# Mutating an antibody against a Mesorhizobium DUF982 protein

The target is a DUF982 domain-containing protein from Mesorhizobium: MNDKIFPRPVHLKFAPERVRVVRSAWEGLECLGDWPFGHGRRYRAALRSCRDALDGWAPPAKAMRAMIDAAREAHILQ

The starting antibody Fv, numbered sequentially along each chain, is: VH: QITLKESGPTLVKPTQTLTLTCTVSGFTHNIKQVHWIRQPPGKALEWLGVILQIAGDYYNAAFMSRLTITKDNSKNQVVLTMNNMDPVDTATYYCARIHVYIIEIAYWGQGTLVTVSS VL: DIQMTQSPSSLSASVGDRVTITCKASQDIDDFVAWYQQKPGKAPKLLIYDAKTRLTGVPDRFSGSGYGTDFTFTISSLQPEDIATYFCQQSANPPYTFGQGTKLEIK

In silico complex, binder last:
């Protein structure tokens, strides 16, 4: 499986000492697997978009945008 | 290959505290999201809660008042503590982990039957 | 909490039969449904996720379908090794919830 690099990294702050920089669709899935509960619509869109990017069905930029939206929804966007 | 194994007492008296340990092992994988799920005899599975690697722990509201999940990454262990056990808590207890790509519970321990009786 | 209502609760069928099991969610969960197989005394085994996607190594006689609230799991040609309890699980919102299961037996 070929990873798909985001045009820009997404910066997440899960907790004061728990930060992550997401640079790719695979890293996006890893973060979504450890996502704050209360999964909303943007979380689900991010999950689909990262998978689609990895499978070659969608551009990485779409997955990056979906990750930003999900992070904003979860209040962890930095 | 990821494996999980539950360990702890199989018989607990009413009002006592249950402590179960989940030991996670595998070739190259680290502990990520670990769930605790139980199955009363002949009944549906009940999700108890999860401990996340980064974001912390979350509990099913039905058990929240007496349930604690903690982890020790250095020992690859996740611990379930459930206070004030009652005979209705008799069940097989499983620890389980998600598959990263799928983000569904895919790796289950063998389970341990915990009987609560006087 | 999202309830998953599964039917039937038990099913008896012959080798080669087509078997169908349904789950209904109490609210719209898109396709965030997984299907598990559980053999007596064993832990559940994930077969299908996203309502219709088989895990690698799962035989193609197992399939799933549905979107929204109504979901179907099918075994196209029942085999002797398929004796188990099958259940659905929603992963849309915690607490994650499971169907009561369908106990499948061979006639």
């Amino acid at each position: 499986m070929n990873d798909k690099i985001f045009p820009r990294p997404v910066h997440l702050k899960f907790a004061p000492e728990r930060v992550r920089v997401v640079r790719s669709a695979w890293e996006g899935l890893e973060c979504l697997g450890d996502w704050p509960f209360g999964h909303g619509r943007r979380y689900r869109a991010a999950l689909r978009s990262c998978r689609d990017a990895l499978d070659g069905w969608a551009p990485p930029a779409k997955a990056m945008r979906a990750m930003i939206d999900a992070a904003r929804e979860a209040h962890i966007l930095q | 290959q990821i494996t999980l194994k539950e360990s702890g007492p199989t018989l607990v008296k009413p009002t006592q505290t249950l402590t179960l340990t989940c030991t996670v092992s595998g070739f190259t994988h680290n502990i990520k999201q670990v769930h605790w799920i139980r199955q009363p005899p002949g009944k549906a599975l009940e999700w108890l809660g999860v401990i996340l690697q980064i974001a912390g722990d979350y509990y099913n509201a039905a058990f929240m008042s007496r349930l604690t999940i903690t982890k020790d990454n250095s020992k690859n262990q996740v611990v379930l503590t459930m206070n004030n056990m009652d005979p209705v808590d008799t069940a097989t207890y499983y620890c389980a982990r998600i598959h990263v790509y799928i983000i569904e519970i895919a790796y289950w321990g063998q389970g341990t039957l915990v009987t609560v009786s006087s | 909490d999202i309830q998953m209502t599964q039917s039937p609760s038990s099913l008896s069928a012959s080798v080669g039969d087509r078997v169908t099991i349904t789950c209904k969610a109490s609210q719209d969960i898109d396709d965030f449904v997984a299907w598990y197989q559980q053999k007596p005394g064993k832990a559940p085994k994930l077969l299908i996720y996203d309502a219709k996607t088989r895990l690698t190594g799962v035989p193609d006689r197992f399939s799933g379908s549905g979107y929204g609230t109504d979901f179907t799991f099918t075994i196209s040609s029942l085999q002797p090794e398929d004796i188990a309890t099958y259940f659905c699980q929603q992963s849309a919102n915690p607490p994650y919830t499971f169907g009561q299961g369908t106990k499948l037996e061979i006639k």

Every structure here, and every gain, loss or tie, is computed rather than measured.

1. Heavy I31, in CDR-H1, has no steady contact with the target. Will I31->S let the binder engage more strongly? Yes, more strongly, the prediction says, and this becomes the current lead. Serine makes no steady contact either, so the effect is probably indirect: heavy I54 gains a backbone hydrogen bond to target R18.

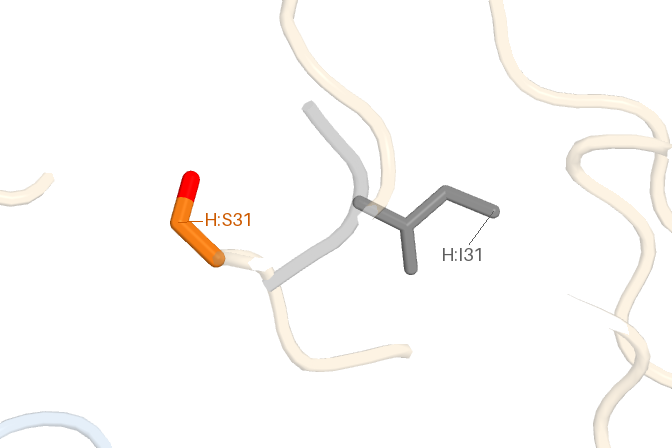
Heavy I31->S, with the old binder laid onto the new pose, the old side chain gray and the new orange; target residues, blue in other close-ups, are too distant to draw. Dashes in these pictures mark polar contacts in a single prediction; only those that persist from model to model count as bonds in the text.

2. Heavy Y58, in CDR-H2, rests against target F37. Can I order Y58->N without worrying about losing binding? Yes, predicted binding holds steady, and the current lead stays. Asparagine only grazes target P36, suggesting that the aromatic contact adds little.

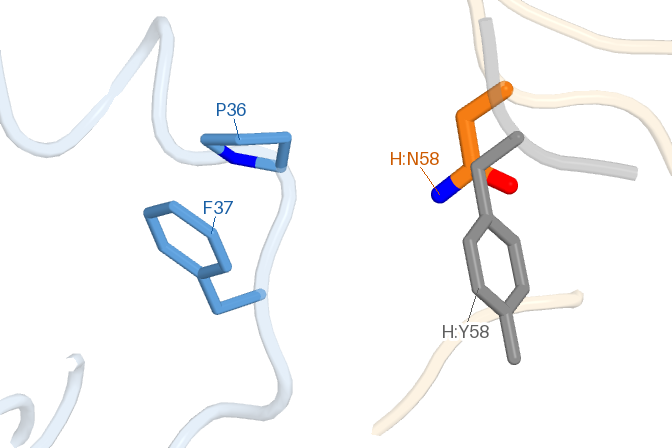
Heavy Y58->N with target P36 and F37.

3. Light D50, in CDR-L2, forms a salt bridge with target R51. Is D50->N harmful or helpful? Neither, by the prediction, so it is not kept. Asparagine hydrogen-bonds to the same arginine, which apparently does not need a charged partner.

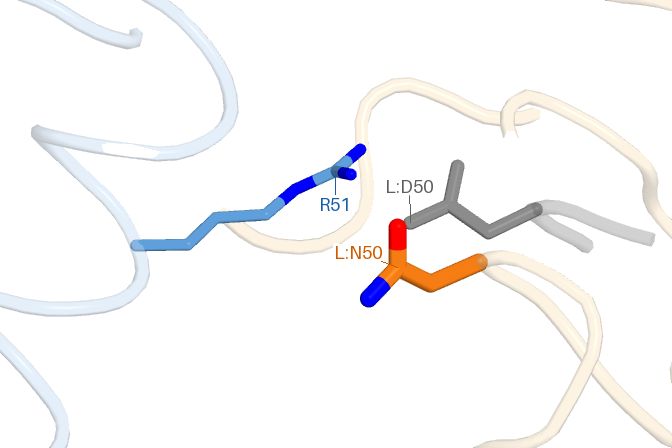
Light D50->N with target R51.

4. Light Y49, a framework residue, lies against target R51. Assuming the Y49->M variant were built, would it beat the current lead? Probably not; it is predicted to fall short. Methionine makes no steady contact, and heavy I98 and I103 both lose their packing on target G33. The flat ring may support the arginine better than a flexible chain can.

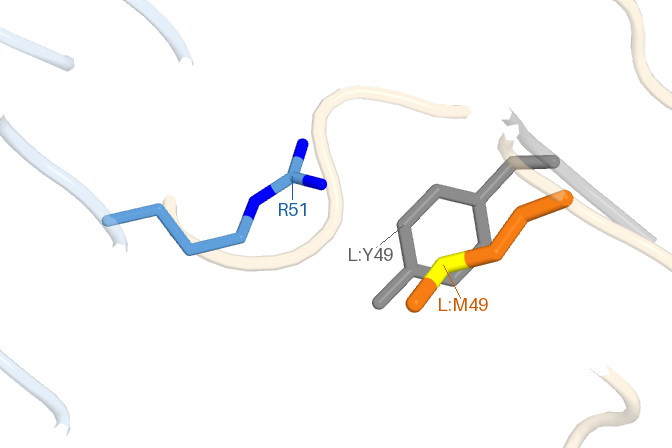
Light Y49->M with target R51.

5. Heavy I102, in CDR-H3, hydrogen-bonds through its backbone to target R51, the salt-bridge partner of light D50. Would heavy I102->T + light D50->R be a gain or a loss? Neither one, as modelled, and the current lead stands. Threonine keeps the backbone bond, while the new arginine packs against target R51 despite the like charges of R48 and R51. Added packing may offset the repulsion.

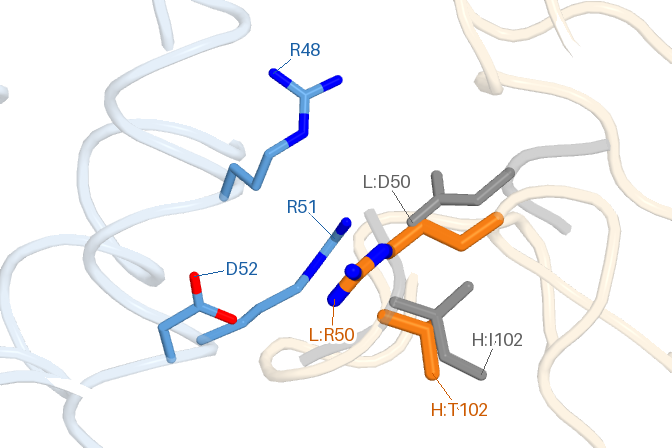
Light D50->R + heavy I102->T with target R48, R51 and D52.

6. Heavy V50, in CDR-H2, touches target F37. Before I put V50->Q on the order sheet, does it hurt binding? No, it is predicted to be essentially neutral, and it is left out. Glutamine only brushes target G33, so the valine's contact seems dispensable, or new packing elsewhere makes up for it.

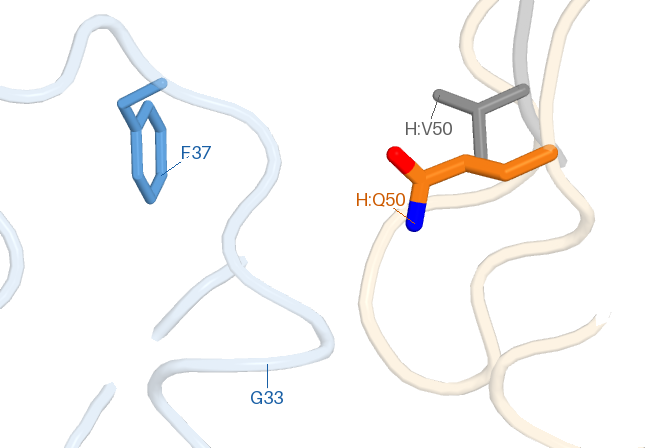
Heavy V50->Q with target G33 and F37.

7. Heavy A55, in CDR-H2, sits against target P36, and heavy V100, in CDR-H3, against the helical target residues W26, L29 and E30. Will A55->G + V100->T let the binder engage more strongly? No, less strongly, according to the prediction. Glycine barely reaches target R18, while threonine keeps the valine's neighbors. A looser loop or added polarity could be responsible, and this trial cannot separate them.

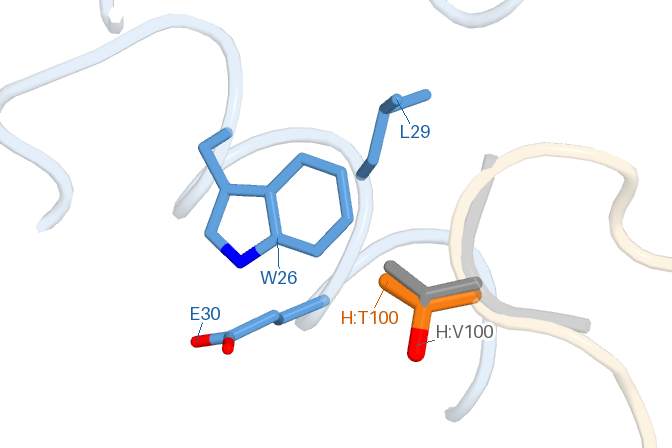
Heavy V100->T with target W26, L29 and E30.

8. Heavy Q33, in CDR-H1, hydrogen-bonds to the backbone of target G33, while light A92, in CDR-L3, just grazes target H39 and R44. Can I order heavy Q33->A + light A92->F without risking binding? Yes, binding is expected to improve, and both join the current lead. Alanine gives up the glutamine's bond, but phenylalanine packs against target R44 and bonds to it through the backbone, as light D30 loses its salt bridge there. A ring against arginine plausibly helps, though neither mutation is tested alone.

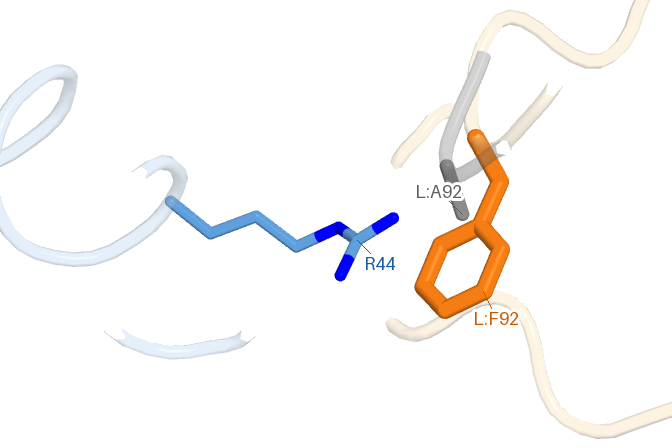
Light A92->F with target R44.

9. Heavy V100 still nestles against target W26, L29 and E30. Is V100->T alone harmful or helpful? Harmful, the prediction suggests. Threonine touches the same residues, and heavy Y58 loses contact with target P36. The two side chains are similar in shape, so the cost in this design may come from putting a hydroxyl against a largely nonpolar patch.

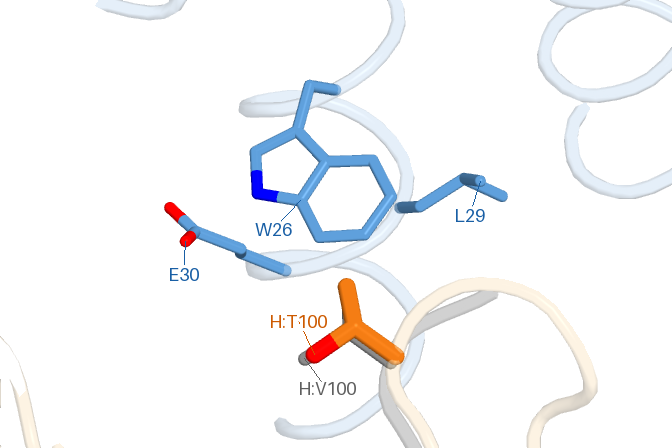
Heavy V100->T with target W26, L29 and E30.

10. Light D30, in CDR-L1, now barely reaches target R44 and R48. Would D30->E be a gain or a loss? A predicted gain, and it enters the current lead. Glutamate forms salt bridges with both arginines, although light F92 loses its backbone bond to target R44. The charge is unchanged, so the extra reach probably matters.

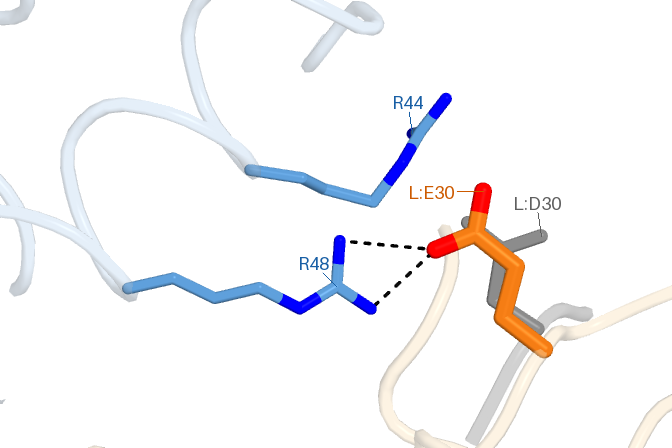
Light D30->E with target R44 and R48.

11. Heavy L52, in CDR-H2, leans on target D34, and heavy V100 on target W26, L29 and E30. Before I order L52->Y + V100->T, does the pair hurt binding? Yes, predicted binding suffers. Tyrosine spreads across target D34, W35 and P36, but heavy W47 and V50 let go of target F37. Threonine keeps its contacts, yet its earlier loss on its own makes it the likelier cause.

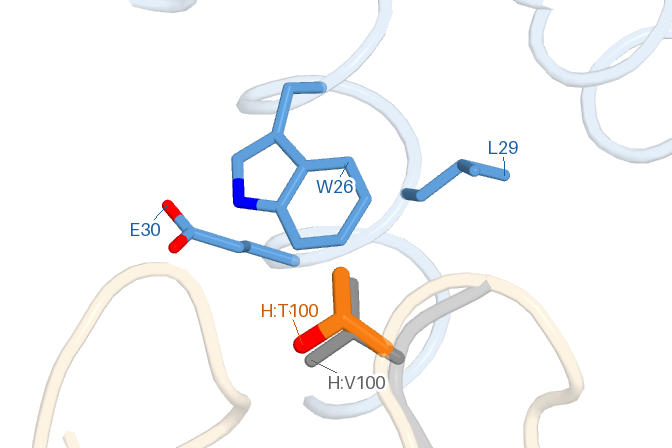
Heavy V100->T with target W26, L29 and E30.

12. Heavy I54, in CDR-H2, packs against target F14, R18 and R20, and its backbone bonds to R18 and D34. Heavy L52 and V100 sit as before. If L52->Y + I54->S + V100->T were built, would it beat the current lead? Probably not; it is predicted to fall far short. No reliable bound structure emerges. Only I54->S separates this from the previous trial, suggesting that small, polar serine cannot replace isoleucine against the target's strands.

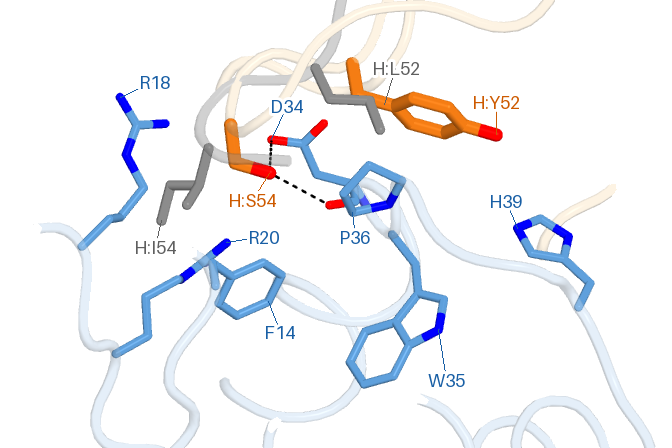
Heavy I54->S + L52->Y with target F14, R18, R20, D34, W35, P36 and H39.

13. Heavy Y101, in CDR-H3, touches target M1, W26, R51, L54 and D55, hydrogen-bonding to D55 and, through its backbone, to R51. Heavy A55 meets target F14 and P36, and heavy L52 meets target D34. Will L52->Y + A55->L + Y101->Q let the binder engage more strongly? No, far less strongly, by the prediction. The binder cannot be placed with confidence, so there are no contacts to read. Losing the broad ring at heavy 101 is a plausible cause, but leucine could also crowd heavy 55.

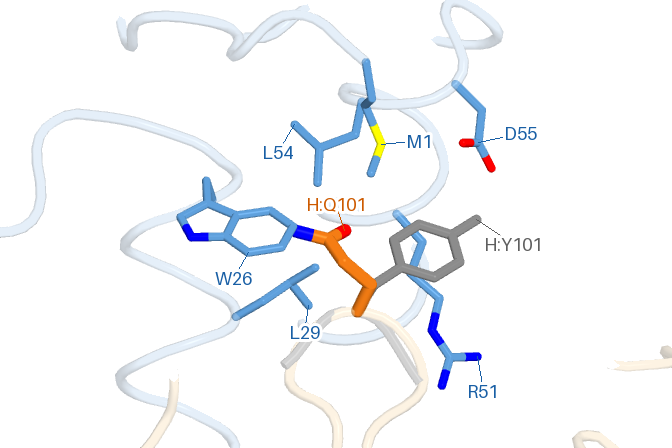
Heavy Y101->Q, laid onto the earlier design's pose, with target M1, W26, L29, R51, L54 and D55.

14. Heavy L52 still rests on target D34, while heavy E104, in CDR-H3, has no lasting target contact. Can I order L52->Y + E104->L without worrying about binding? Yes, predicted binding improves, and both are carried forward. Tyrosine covers target D34, W35 and P36 and hydrogen-bonds to the W35 backbone, while leucine makes no steady contact. The ring seems to suit this target loop, though an indirect benefit from E104->L is also possible.

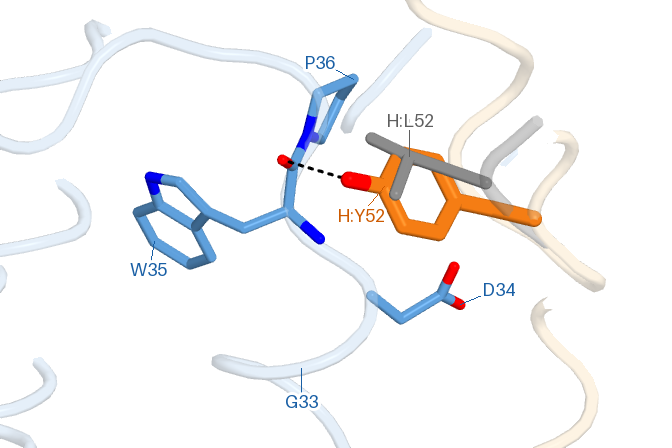
Heavy L52->Y with target G33, D34, W35 and P36.

15. Heavy I103, in CDR-H3, contacts target L29, L32, G33 and L47. Heavy Y58 now only skims target P36, and heavy V100 holds its usual patch. Is Y58->N + V100->T + I103->L harmful or helpful? Helpful, as modelled, and all three enter the current lead. Leucine loses the contact with target G33 and little else changes, so the contacts do not explain the gain. Threonine's earlier cost may be outweighed here, or may depend on its neighbors.

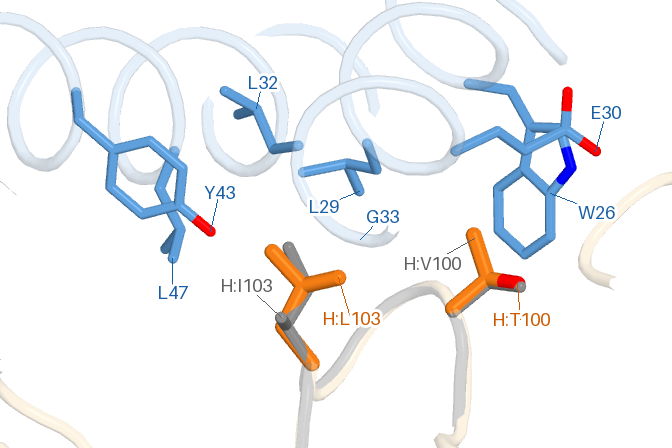
Heavy I103->L + V100->T with target W26, L29, E30, L32, G33, Y43 and L47.

16. The backbones of heavy Q53 and I102 hydrogen-bond to target D34 and R51 respectively, and light N93 bonds to the backbone of target H39. Would heavy Q53->G + heavy I102->T + light N93->T be a gain or a loss? Neither one is predicted, so the current lead stays. Both heavy-chain bonds survive, presumably because they need no particular side chain. Light T93 loses its bond, as do heavy Y52 and A55, perhaps balanced by added packing from heavy I54.

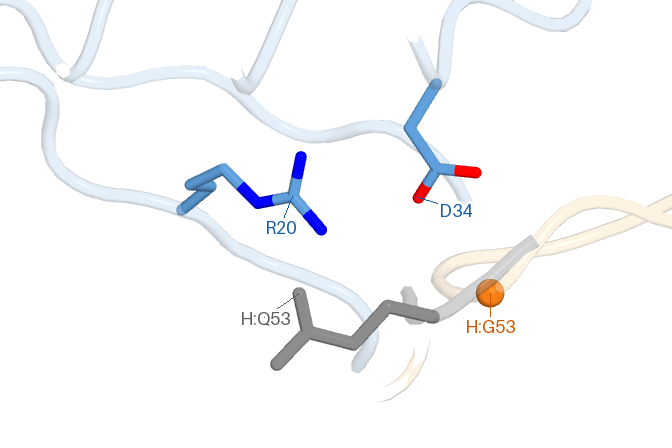
Heavy Q53->G with target R20 and D34.

17. Heavy I98, in CDR-H3, lies against target G33. Before I put I98->L on the order sheet, does it hurt binding? No, the computed effect is essentially neutral, and it is not adopted. Leucine makes only glancing contact with that glycine, so close packing here seems to matter little.

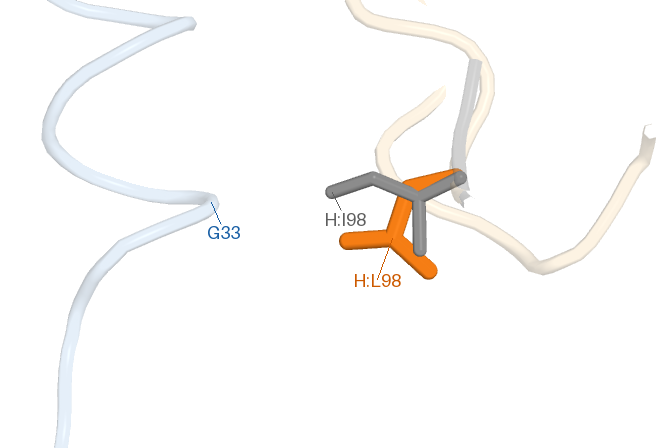
Heavy I98->L with target G33.

The best design comes from trial 15 and is predicted to bind far better than the start. It carries heavy I31->S + Q33->A + L52->Y + Y58->N + V100->T + I103->L + E104->L and light D30->E + A92->F.

Its sequence is: VH: QITLKESGPTLVKPTQTLTLTCTVSGFTHNSKAVHWIRQPPGKALEWLGVIYQIAGDNYNAAFMSRLTITKDNSKNQVVLTMNNMDPVDTATYYCARIHTYILLIAYWGQGTLVTVSS VL: DIQMTQSPSSLSASVGDRVTITCKASQDIEDFVAWYQQKPGKAPKLLIYDAKTRLTGVPDRFSGSGYGTDFTFTISSLQPEDIATYFCQQSFNPPYTFGQGTKLEIK

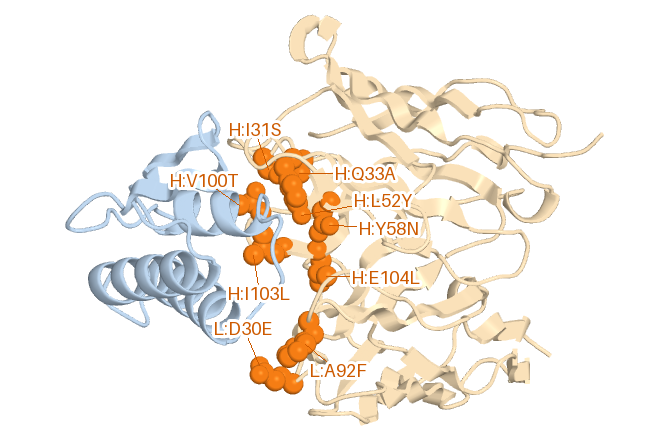
The final complex, with the target pale blue, the binder pale orange and the side chains that differ from the start as orange spheres.

The predictions favor a binder that grips this target with two heavy-chain loops. In CDR-H2, that means a hydrophobic isoleucine at 54 against the target's strands, backbone hydrogen bonds to target D34, and probably tyrosine at 52 with a small alanine at 55. In CDR-H3, it means tyrosine at 101 against target R51 and D55, and an aliphatic side chain at 103 among target L29, L32 and L47.

On the light chain, they favor partners for the target's helical arginines: glutamate at 30, long enough to reach target R44 and R48, and aromatic rings at light 49 and probably 92, alongside the unchanged light F32. The charge at light 50 appears negotiable, as do the side chains at heavy 50, 53, 58, 98 and 102.

They argue against serine at heavy 54, methionine at light 49 and, less certainly, replacing heavy Y101 or A55, which change only alongside other mutations. Threonine at heavy 100 needs care: it is a predicted loss alone, and is favored only in combination with heavy N58 and L103.